The methionine that begins the target chain stood apart from the rest of the binding site as its only residue in a loop. The others lay in helices, where leucines, an isoleucine and prolines were interspersed with polar and charged side chains. The target was a cytoplasmic protein from Pseudomonadota, possibly a single domain of it, and the binder was a 75-residue minibinder. All structures and outcomes described here came from computational prediction, and none was confirmed by experiment.

Target sequence: MNPDILEKLVTMKMPFGKHAGRALADLPGNYLAWFAREGFPKSELGQLLELMHTLDHNGLRGLLAPIQKAHGMTSRLREND

Starting binder sequence: QSPSTKKKIRILKVLKSVLKAIEAFIKVFERFIKEAEEEGEESEEEEELRRGLAKAKALKAYIERQIEKIKKELQ

A model of the two together, with the target as the first chain:
Amino acid sequence: MNPDILEKLVTMKMPFGKHAGRALADLPGNYLAWFAREGFPKSELGQLLELMHTLDHNGLRGLLAPIQKAHGMTSRLREND
Amino acid sequence: QSPSTKKKIRILKVLKSVLKAIEAFIKVFERFIKEAEEEGEESEEEEELRRGLAKAKALKAYIERQIEKIKKELQ
Repeated sequence: MNPDILEKLVTMKMPFGKHAGRALADLPGNYLAWFAREGFPKSELGQLLELMHTLDHNGLRGLLAPIQKAHGMTSRLREND
Repeated sequence: QSPSTKKKIRILKVLKSVLKAIEAFIKVFERFIKEAEEEGEESEEEEELRRGLAKAKALKAYIERQIEKIKKELQ
């Protein structure tokens, strides 16, 4: 698995639906479970939703929080200003 | 062939997928920690990353043990 895809969970926002505008990492587990039952979209968004569901279902969701906090700090360091 | 064997094979596929996700977490944690160290000062965010890394490594070891356990059951 490419580590960059985990970063997208914290940076990409849900583009539609009840939780539009929320980071994918913040989507509720019951919402992700609905996609798991009905089918994930066949897109990059769908792949990220499926990953997020897998993380949530297997108790790995908590690992995202430090990455979310550090992402803003790391981005400023990379910008050189 | 049996329903029990088919279930164990499905569980193995899930565990291997989870293991790959954990390995990706470890790489992300290590990258962010390295970048924070290049700033020269410890922060609460860096300490949280280090705790996350430790948790991810512990989870990796646990998942690896579960994979081995199921592989032995399939022999």

Each candidate was made by editing the current lead, initially the starting design, and was compared with it.

## Ala24Tyr

Ala24Tyr, in the binder's first helix, was predicted to diminish binding and was not kept. The alanine had rested against the target's Met1, Pro3 and Leu6, whereas the tyrosine candidate could not be placed reliably. A methyl group lets a helix approach its partner closely, and the ring probably needed more room than this spot offered.

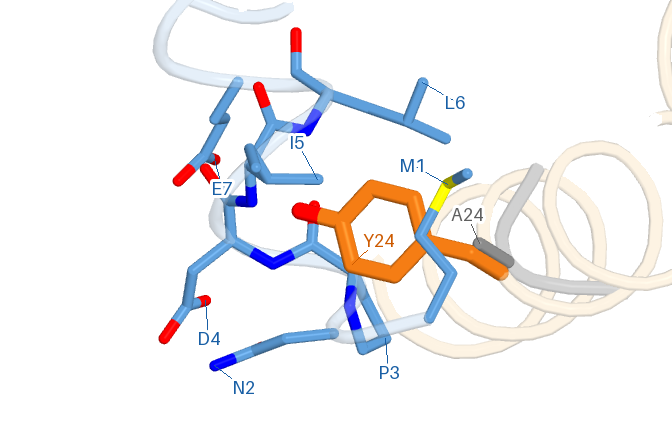
Ala24Tyr laid onto the earlier pose near target Met1, Pro3 and Leu6, with the old side chain gray, the new one orange and target residues blue. The close-ups each come from a single predicted structure, whose polar contacts are dashed; the text counts only contacts that most of the models share.

## Val28Leu + Phe32Ala + Glu48Gln

The candidate carrying Val28Leu + Phe32Ala + Glu48Gln ranked lower, and its position on the target was uncertain. In the first helix, Val28 had touched the target's Pro3 and Ile67, and Phe32 its Glu7, Ile67, Ala70 and Thr74. In the second, Glu48 had formed a salt bridge with target Lys69. The edits reshaped a side chain, deleted a ring and neutralized a charge at once, so none could be blamed individually.

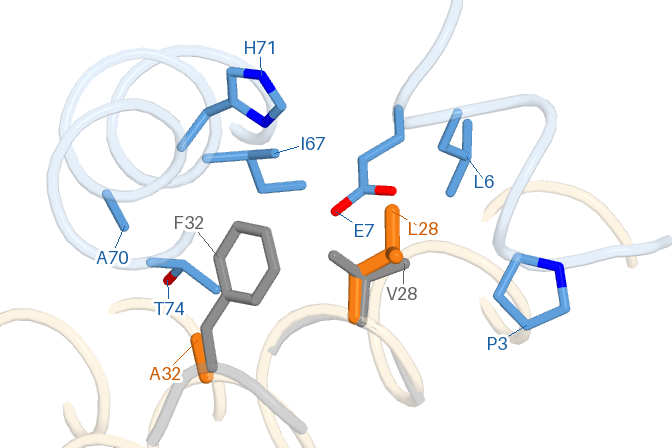
Phe32Ala and Val28Leu laid onto the earlier pose, with target residues including Pro3, Glu7, Ile67 and Ala70.

## Phe29Arg

With Phe29Arg in the first helix, the binder was less likely to bind, by the model. The phenylalanine had lain against the target's Leu63, Pro66 and Ile67, and no dependable arrangement emerged without it. This nonpolar patch presumably suited a flat ring better than a flexible, charged chain.

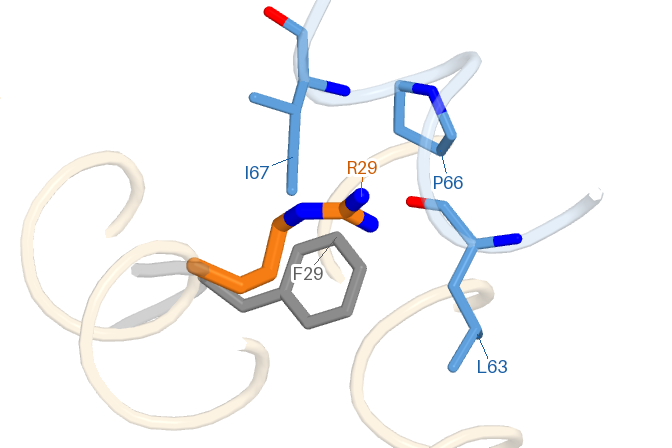
Phe29Arg laid onto the earlier pose beside target Leu63, Pro66 and Ile67.

## Lys55Val

Lys55Val, in the second helix, came out behind in the prediction. Lys55 had leaned on target Leu63, a contact that lysine can make through the hydrocarbon part of its side chain. Valine is shorter and less suited to a helix, and either property might explain why the candidate lacked a well-defined pose.

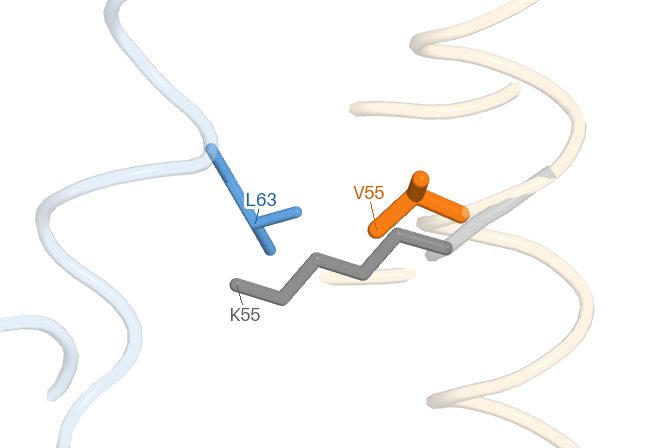
Lys55Val with target Leu63.

## Val18Tyr

The first-helix edit Val18Tyr was computed to be unfavorable. Valine had sat against target Asn58, while the tyrosine version yielded no trustworthy complex. As at binder position 24, a large ring may have crowded a place where a compact residue fitted.

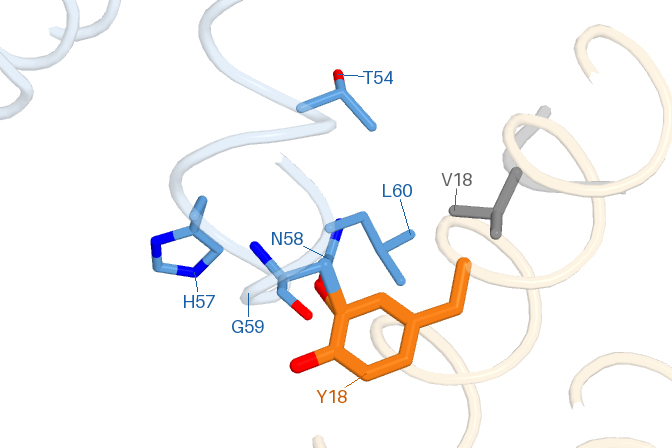
Val18Tyr near target Thr54, His57, Asn58 and Leu60.

## Phe29Leu

Phe29Leu ranked lower, leaving the starting design as the current lead. The ring's contacts with target Leu63, Pro66 and Ile67 again gave way to an uncertain placement. Since leucine is also nonpolar, the result suggested that hydrophobicity alone was insufficient and that the ring's size or flatness mattered.

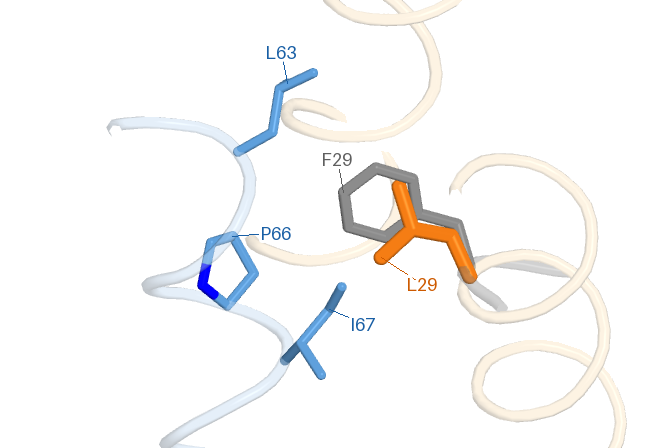
Phe29Leu laid onto the earlier pose, with target Leu63, Pro66 and Ile67.

## Ser17Leu

Ser17Leu, in the first helix, was predicted to boost binding and became the current lead. Serine had made no consistent contact, whereas leucine just reached the target's Met1 and Thr54. Such light contact was only a partial explanation, and leucine's stronger preference for helices may also have helped.

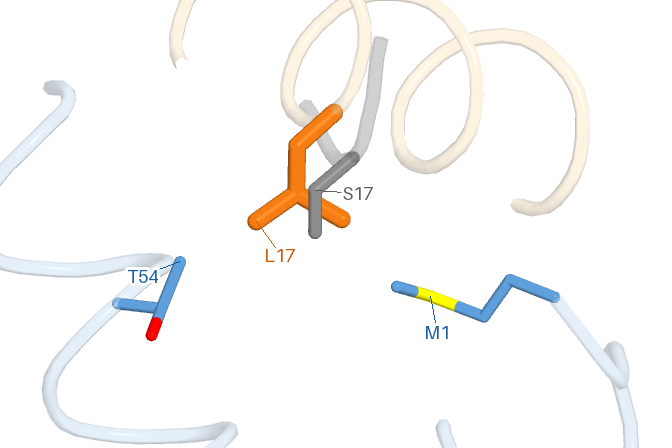
Ser17Leu beside target Met1 and Thr54.

## Leu49Asn

Leu49Asn, in the second helix, left the ranking essentially unchanged and was not adopted. Leucine had packed against target Pro66 and Ala70, but asparagine only grazed Pro66. Binder Phe29 also lost contact with target Ile67, Phe32 with Glu7, and Arg31 its salt bridge to Asp4. Why these losses cost so little was unclear.

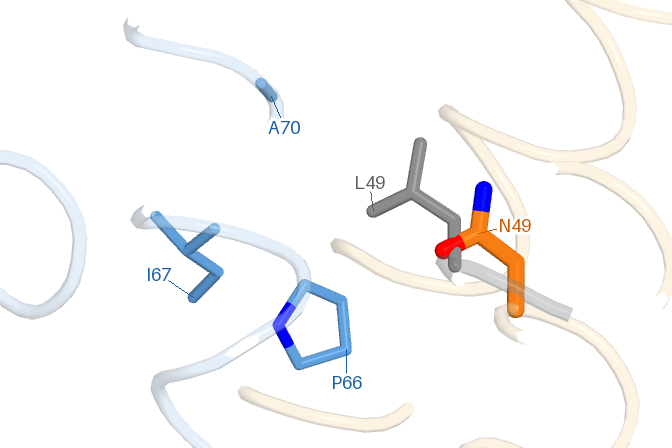
Leu49Asn near target Pro66, Ile67 and Ala70.

## Lys69Glu

Lys69Glu, in the binder's second helix, was computed to be neutral and was set aside. This residue, distinct from the target's own Lys69, had no persistent contact in either form, so the reversed charge had no evident partner to attract or repel.

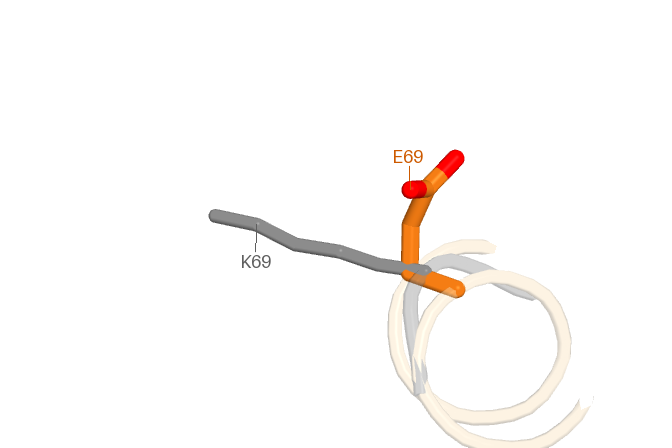
Lys69Glu on the binder, with no target residue close enough to be drawn.

## Glu44Asp + Glu45Val + Glu48Ala

Together, the second-helix edits Glu44Asp + Glu45Val + Glu48Ala came out ahead in the prediction, and all were carried forward. Glu44 had made no regular contact, while Asp44 brushed target Lys69. Val45 kept the glutamate's contact with Lys69 and added target Ala70 and Met73. Glu48 had packed on Pro66 and formed a salt bridge with Lys69, but Ala48 touched both only lightly.

The salt bridge was therefore dispensable in this combination. New nonpolar packing may have outweighed it, since exposed charge pairs often contribute little, although no edit was tested alone.

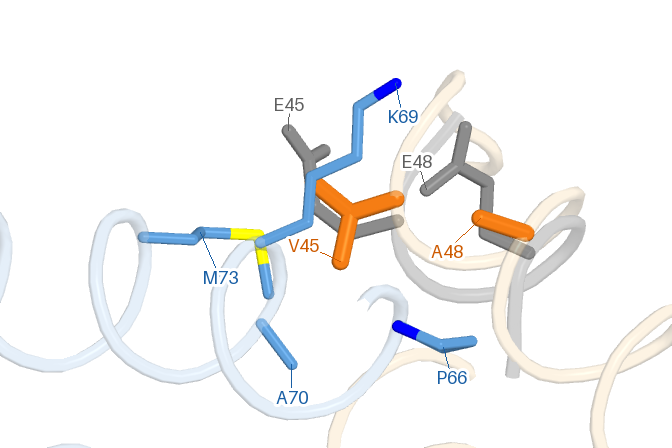
Glu45Val and Glu48Ala with target Pro66, Lys69, Ala70 and Met73.

## Phe29Tyr

Phe29Tyr ranked about level with the current lead and was not retained. Tyrosine preserved the packing on target Leu63, Pro66 and Ile67 and added a hydrogen bond to the Leu63 backbone. Elsewhere, binder Val18 gained target Leu60 and Phe32 lost Ile67. Set beside the arginine and leucine results, this pointed to the aromatic ring as the useful feature, with the hydrogen bond perhaps only repaying the hydroxyl's loss of water.

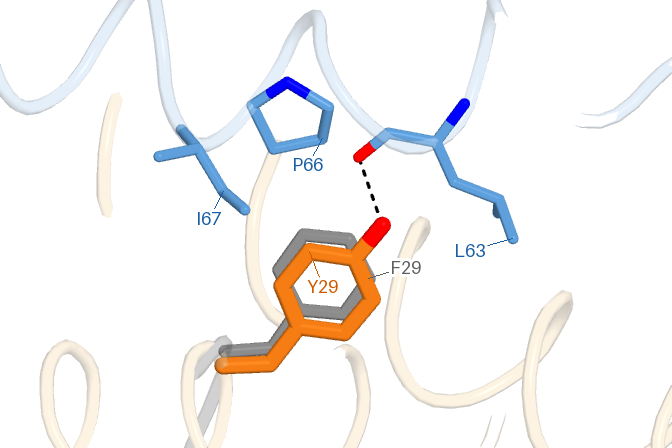
Phe29Tyr alongside target Leu63, Pro66 and Ile67.

## Phe32Tyr

Phe32Tyr made the binder more likely to bind, by the model, and entered the current lead. Phenylalanine had contacted target Glu7, Ile67 and Ala70. Tyrosine hydrogen-bonded to Glu7 and packed against Glu7, Ala70, Met73 and Thr74. A carboxylate is a strong hydrogen-bond acceptor, which may explain why a hydroxyl was rewarded here.

The surroundings shifted too. Binder Glu39 met target Leu77, Glu41 formed a salt bridge with Arg76, and Ala48 settled against Lys69, while Val45 lost Met73.

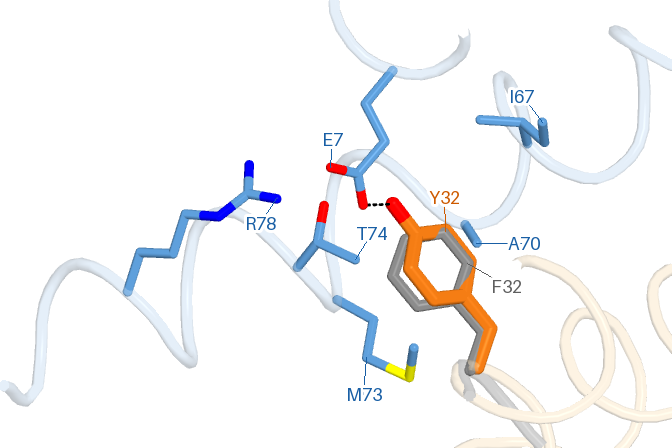
Phe32Tyr among target Glu7, Ile67, Ala70, Met73 and Thr74.

## Ala21Ile

Ala21Ile, in the first helix, was computed to be favorable and was carried forward. Alanine had reached only target Met1, whereas isoleucine also engaged Leu51 and Leu55, apparently filling nonpolar space that had been left empty.

Further away, binder Glu35 gained a salt bridge with target Arg78, although Arg31 came near that same positive charge. Binder Leu17 lost target Thr54, Leu49 lost Ala70, and Ala56 lost Leu63.

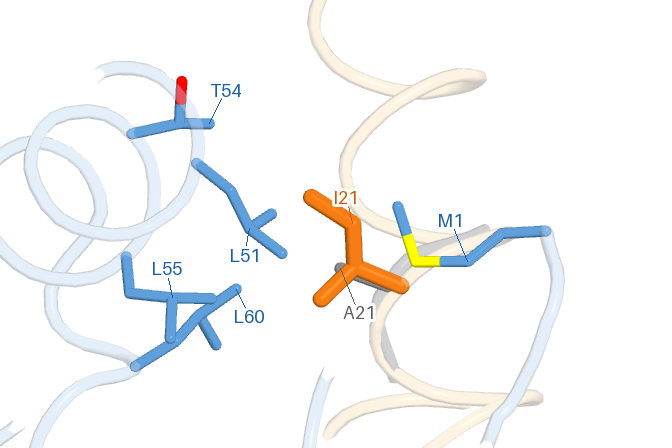
Ala21Ile with target Met1, Leu51, Thr54, Leu55 and Leu60.

## Leu49Ala

Leu49Ala made little difference to predicted binding, and the leucine stayed. Packing on target Pro66 dwindled to a faint touch. Binder Phe29 lost target Ile67 and Tyr32 lost Thr74, while Arg31 was no longer near Arg78. As with asparagine, the result implied that this leucine contributed little.

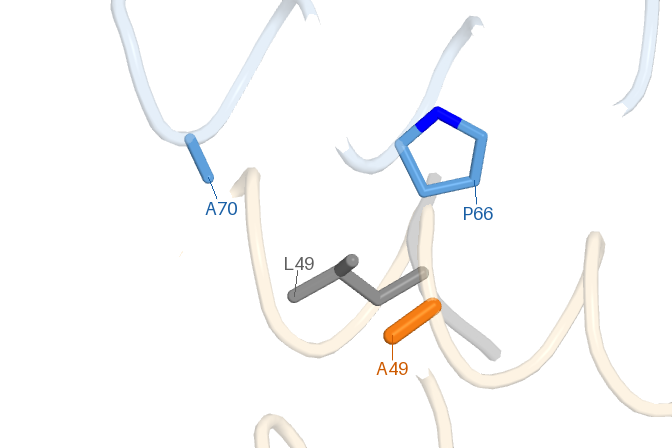
Leu49Ala near target Pro66 and Ala70.

## Phe25Tyr + Phe29Thr + Leu49Tyr

The combination Phe25Tyr + Phe29Thr + Leu49Tyr ranked far lower and produced no credible pose. Phe25, in the first helix, had been surrounded by the target's Leu6, Leu55, Leu63, Leu64 and Ile67. Phe29 had covered Leu63, Pro66 and Ile67, and Leu49 had touched Pro66.

Burying a hydroxyl among leucines is usually costly, threonine lacked the ring that position 29 seemed to need, and tyrosine at 49 added bulk. Each was a plausible cause, but their effects could not be separated.

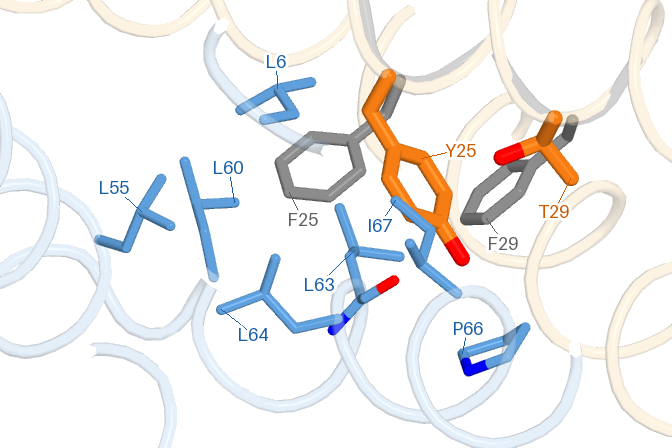
Phe25Tyr and Phe29Thr laid onto the earlier pose, with target residues including Leu6, Leu55, Leu63, Pro66 and Ile67.

## Gly52Ser

Gly52Ser, in the second helix, was predicted to diminish binding and was dropped. Glycine had skimmed target Leu63 and Pro66, and serine packed directly on Pro66. Binder Tyr32 lost target Thr74, Glu35 lost Leu77, and Arg31 drew away from Arg78. Even a small side chain may have wedged the helices apart, gaining a local contact at the expense of distant ones.

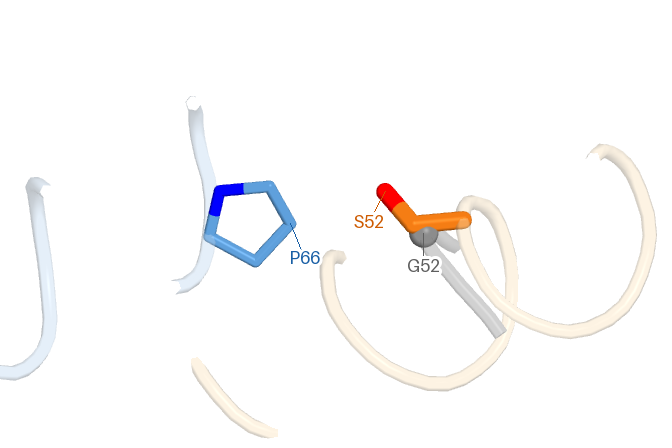
Gly52Ser beside target Pro66.

## Glu23Lys

Glu23Lys, in the first helix, came out about even in the prediction and was not kept. Neither side chain engaged the target consistently. Binder Leu49 regained target Ala70 and Glu35 lost its salt bridge to Arg78, without an evident net effect.

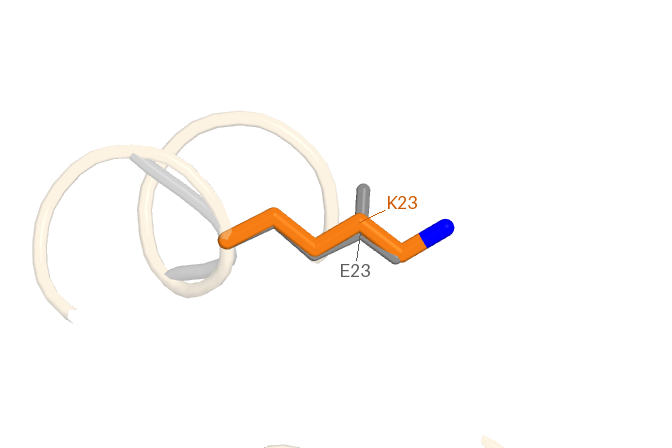
Glu23Lys, with no target residue near enough to be drawn.

## Glu68Val

With Glu68Val in the second helix, the binder was about as likely to bind as before, by the model, and the current lead stood. Neither residue made lasting contact with the target, so the added hydrophobic surface apparently had nothing there to pack against.

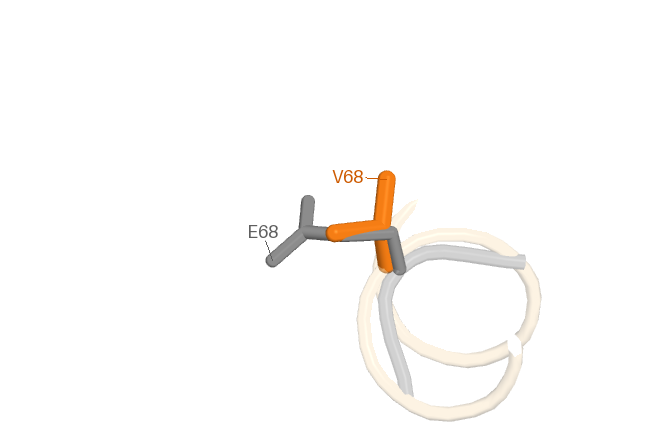
Glu68Val, with no target residue within drawing range.

## The resulting design

The best design carried Ser17Leu + Ala21Ile + Phe32Tyr + Glu44Asp + Glu45Val + Glu48Ala. It ranked far higher than the starting design, and its interface was predicted with confidence.

Final binder sequence: QSPSTKKKIRILKVLKLVLKIIEAFIKVFERYIKEAEEEGEESDVEEALRRGLAKAKALKAYIERQIEKIKKELQ

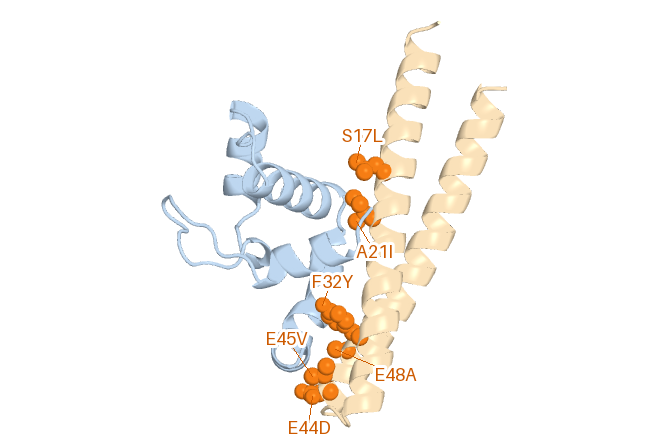
The whole final complex, with the target pale blue, the binder pale orange and the side chains that differ from the start as orange spheres.

## What the target asked of a binder

The predictions favored a first helix that covered the target's nonpolar surface. Binder Phe25 occupied the center, among target Leu6, Leu55, Leu63, Leu64 and Ile67, and was flanked by Ile22 and Val28, though none of these binder residues was tested alone. Position 29 called for an aromatic ring over target Leu63, Pro66 and Ile67. Position 21 favored isoleucine reaching Met1, Leu51 and Leu55, position 17 favored leucine over serine, and position 32 favored tyrosine bonded to target Glu7.

Salt bridges bordered this core, joining binder Arg31 to target Asp4 and Glu7, Glu35 to Arg78, Glu41 to Arg76, and Asp44 to Lys69, but their individual worth was not established. In the second helix, the predictions preferred Asp44, Val45 and Ala48 as a group, glycine at 52 and lysine at 55. The single edits at binder positions 23, 49, 68 and 69 mattered little.

The model disfavored tyrosine at binder positions 18 and 24, arginine or leucine at 29, serine at 52 and valine at 55. Overall, it appeared to reward added bulk where nonpolar space remained open, and to penalize it where the binder already lay close to the target.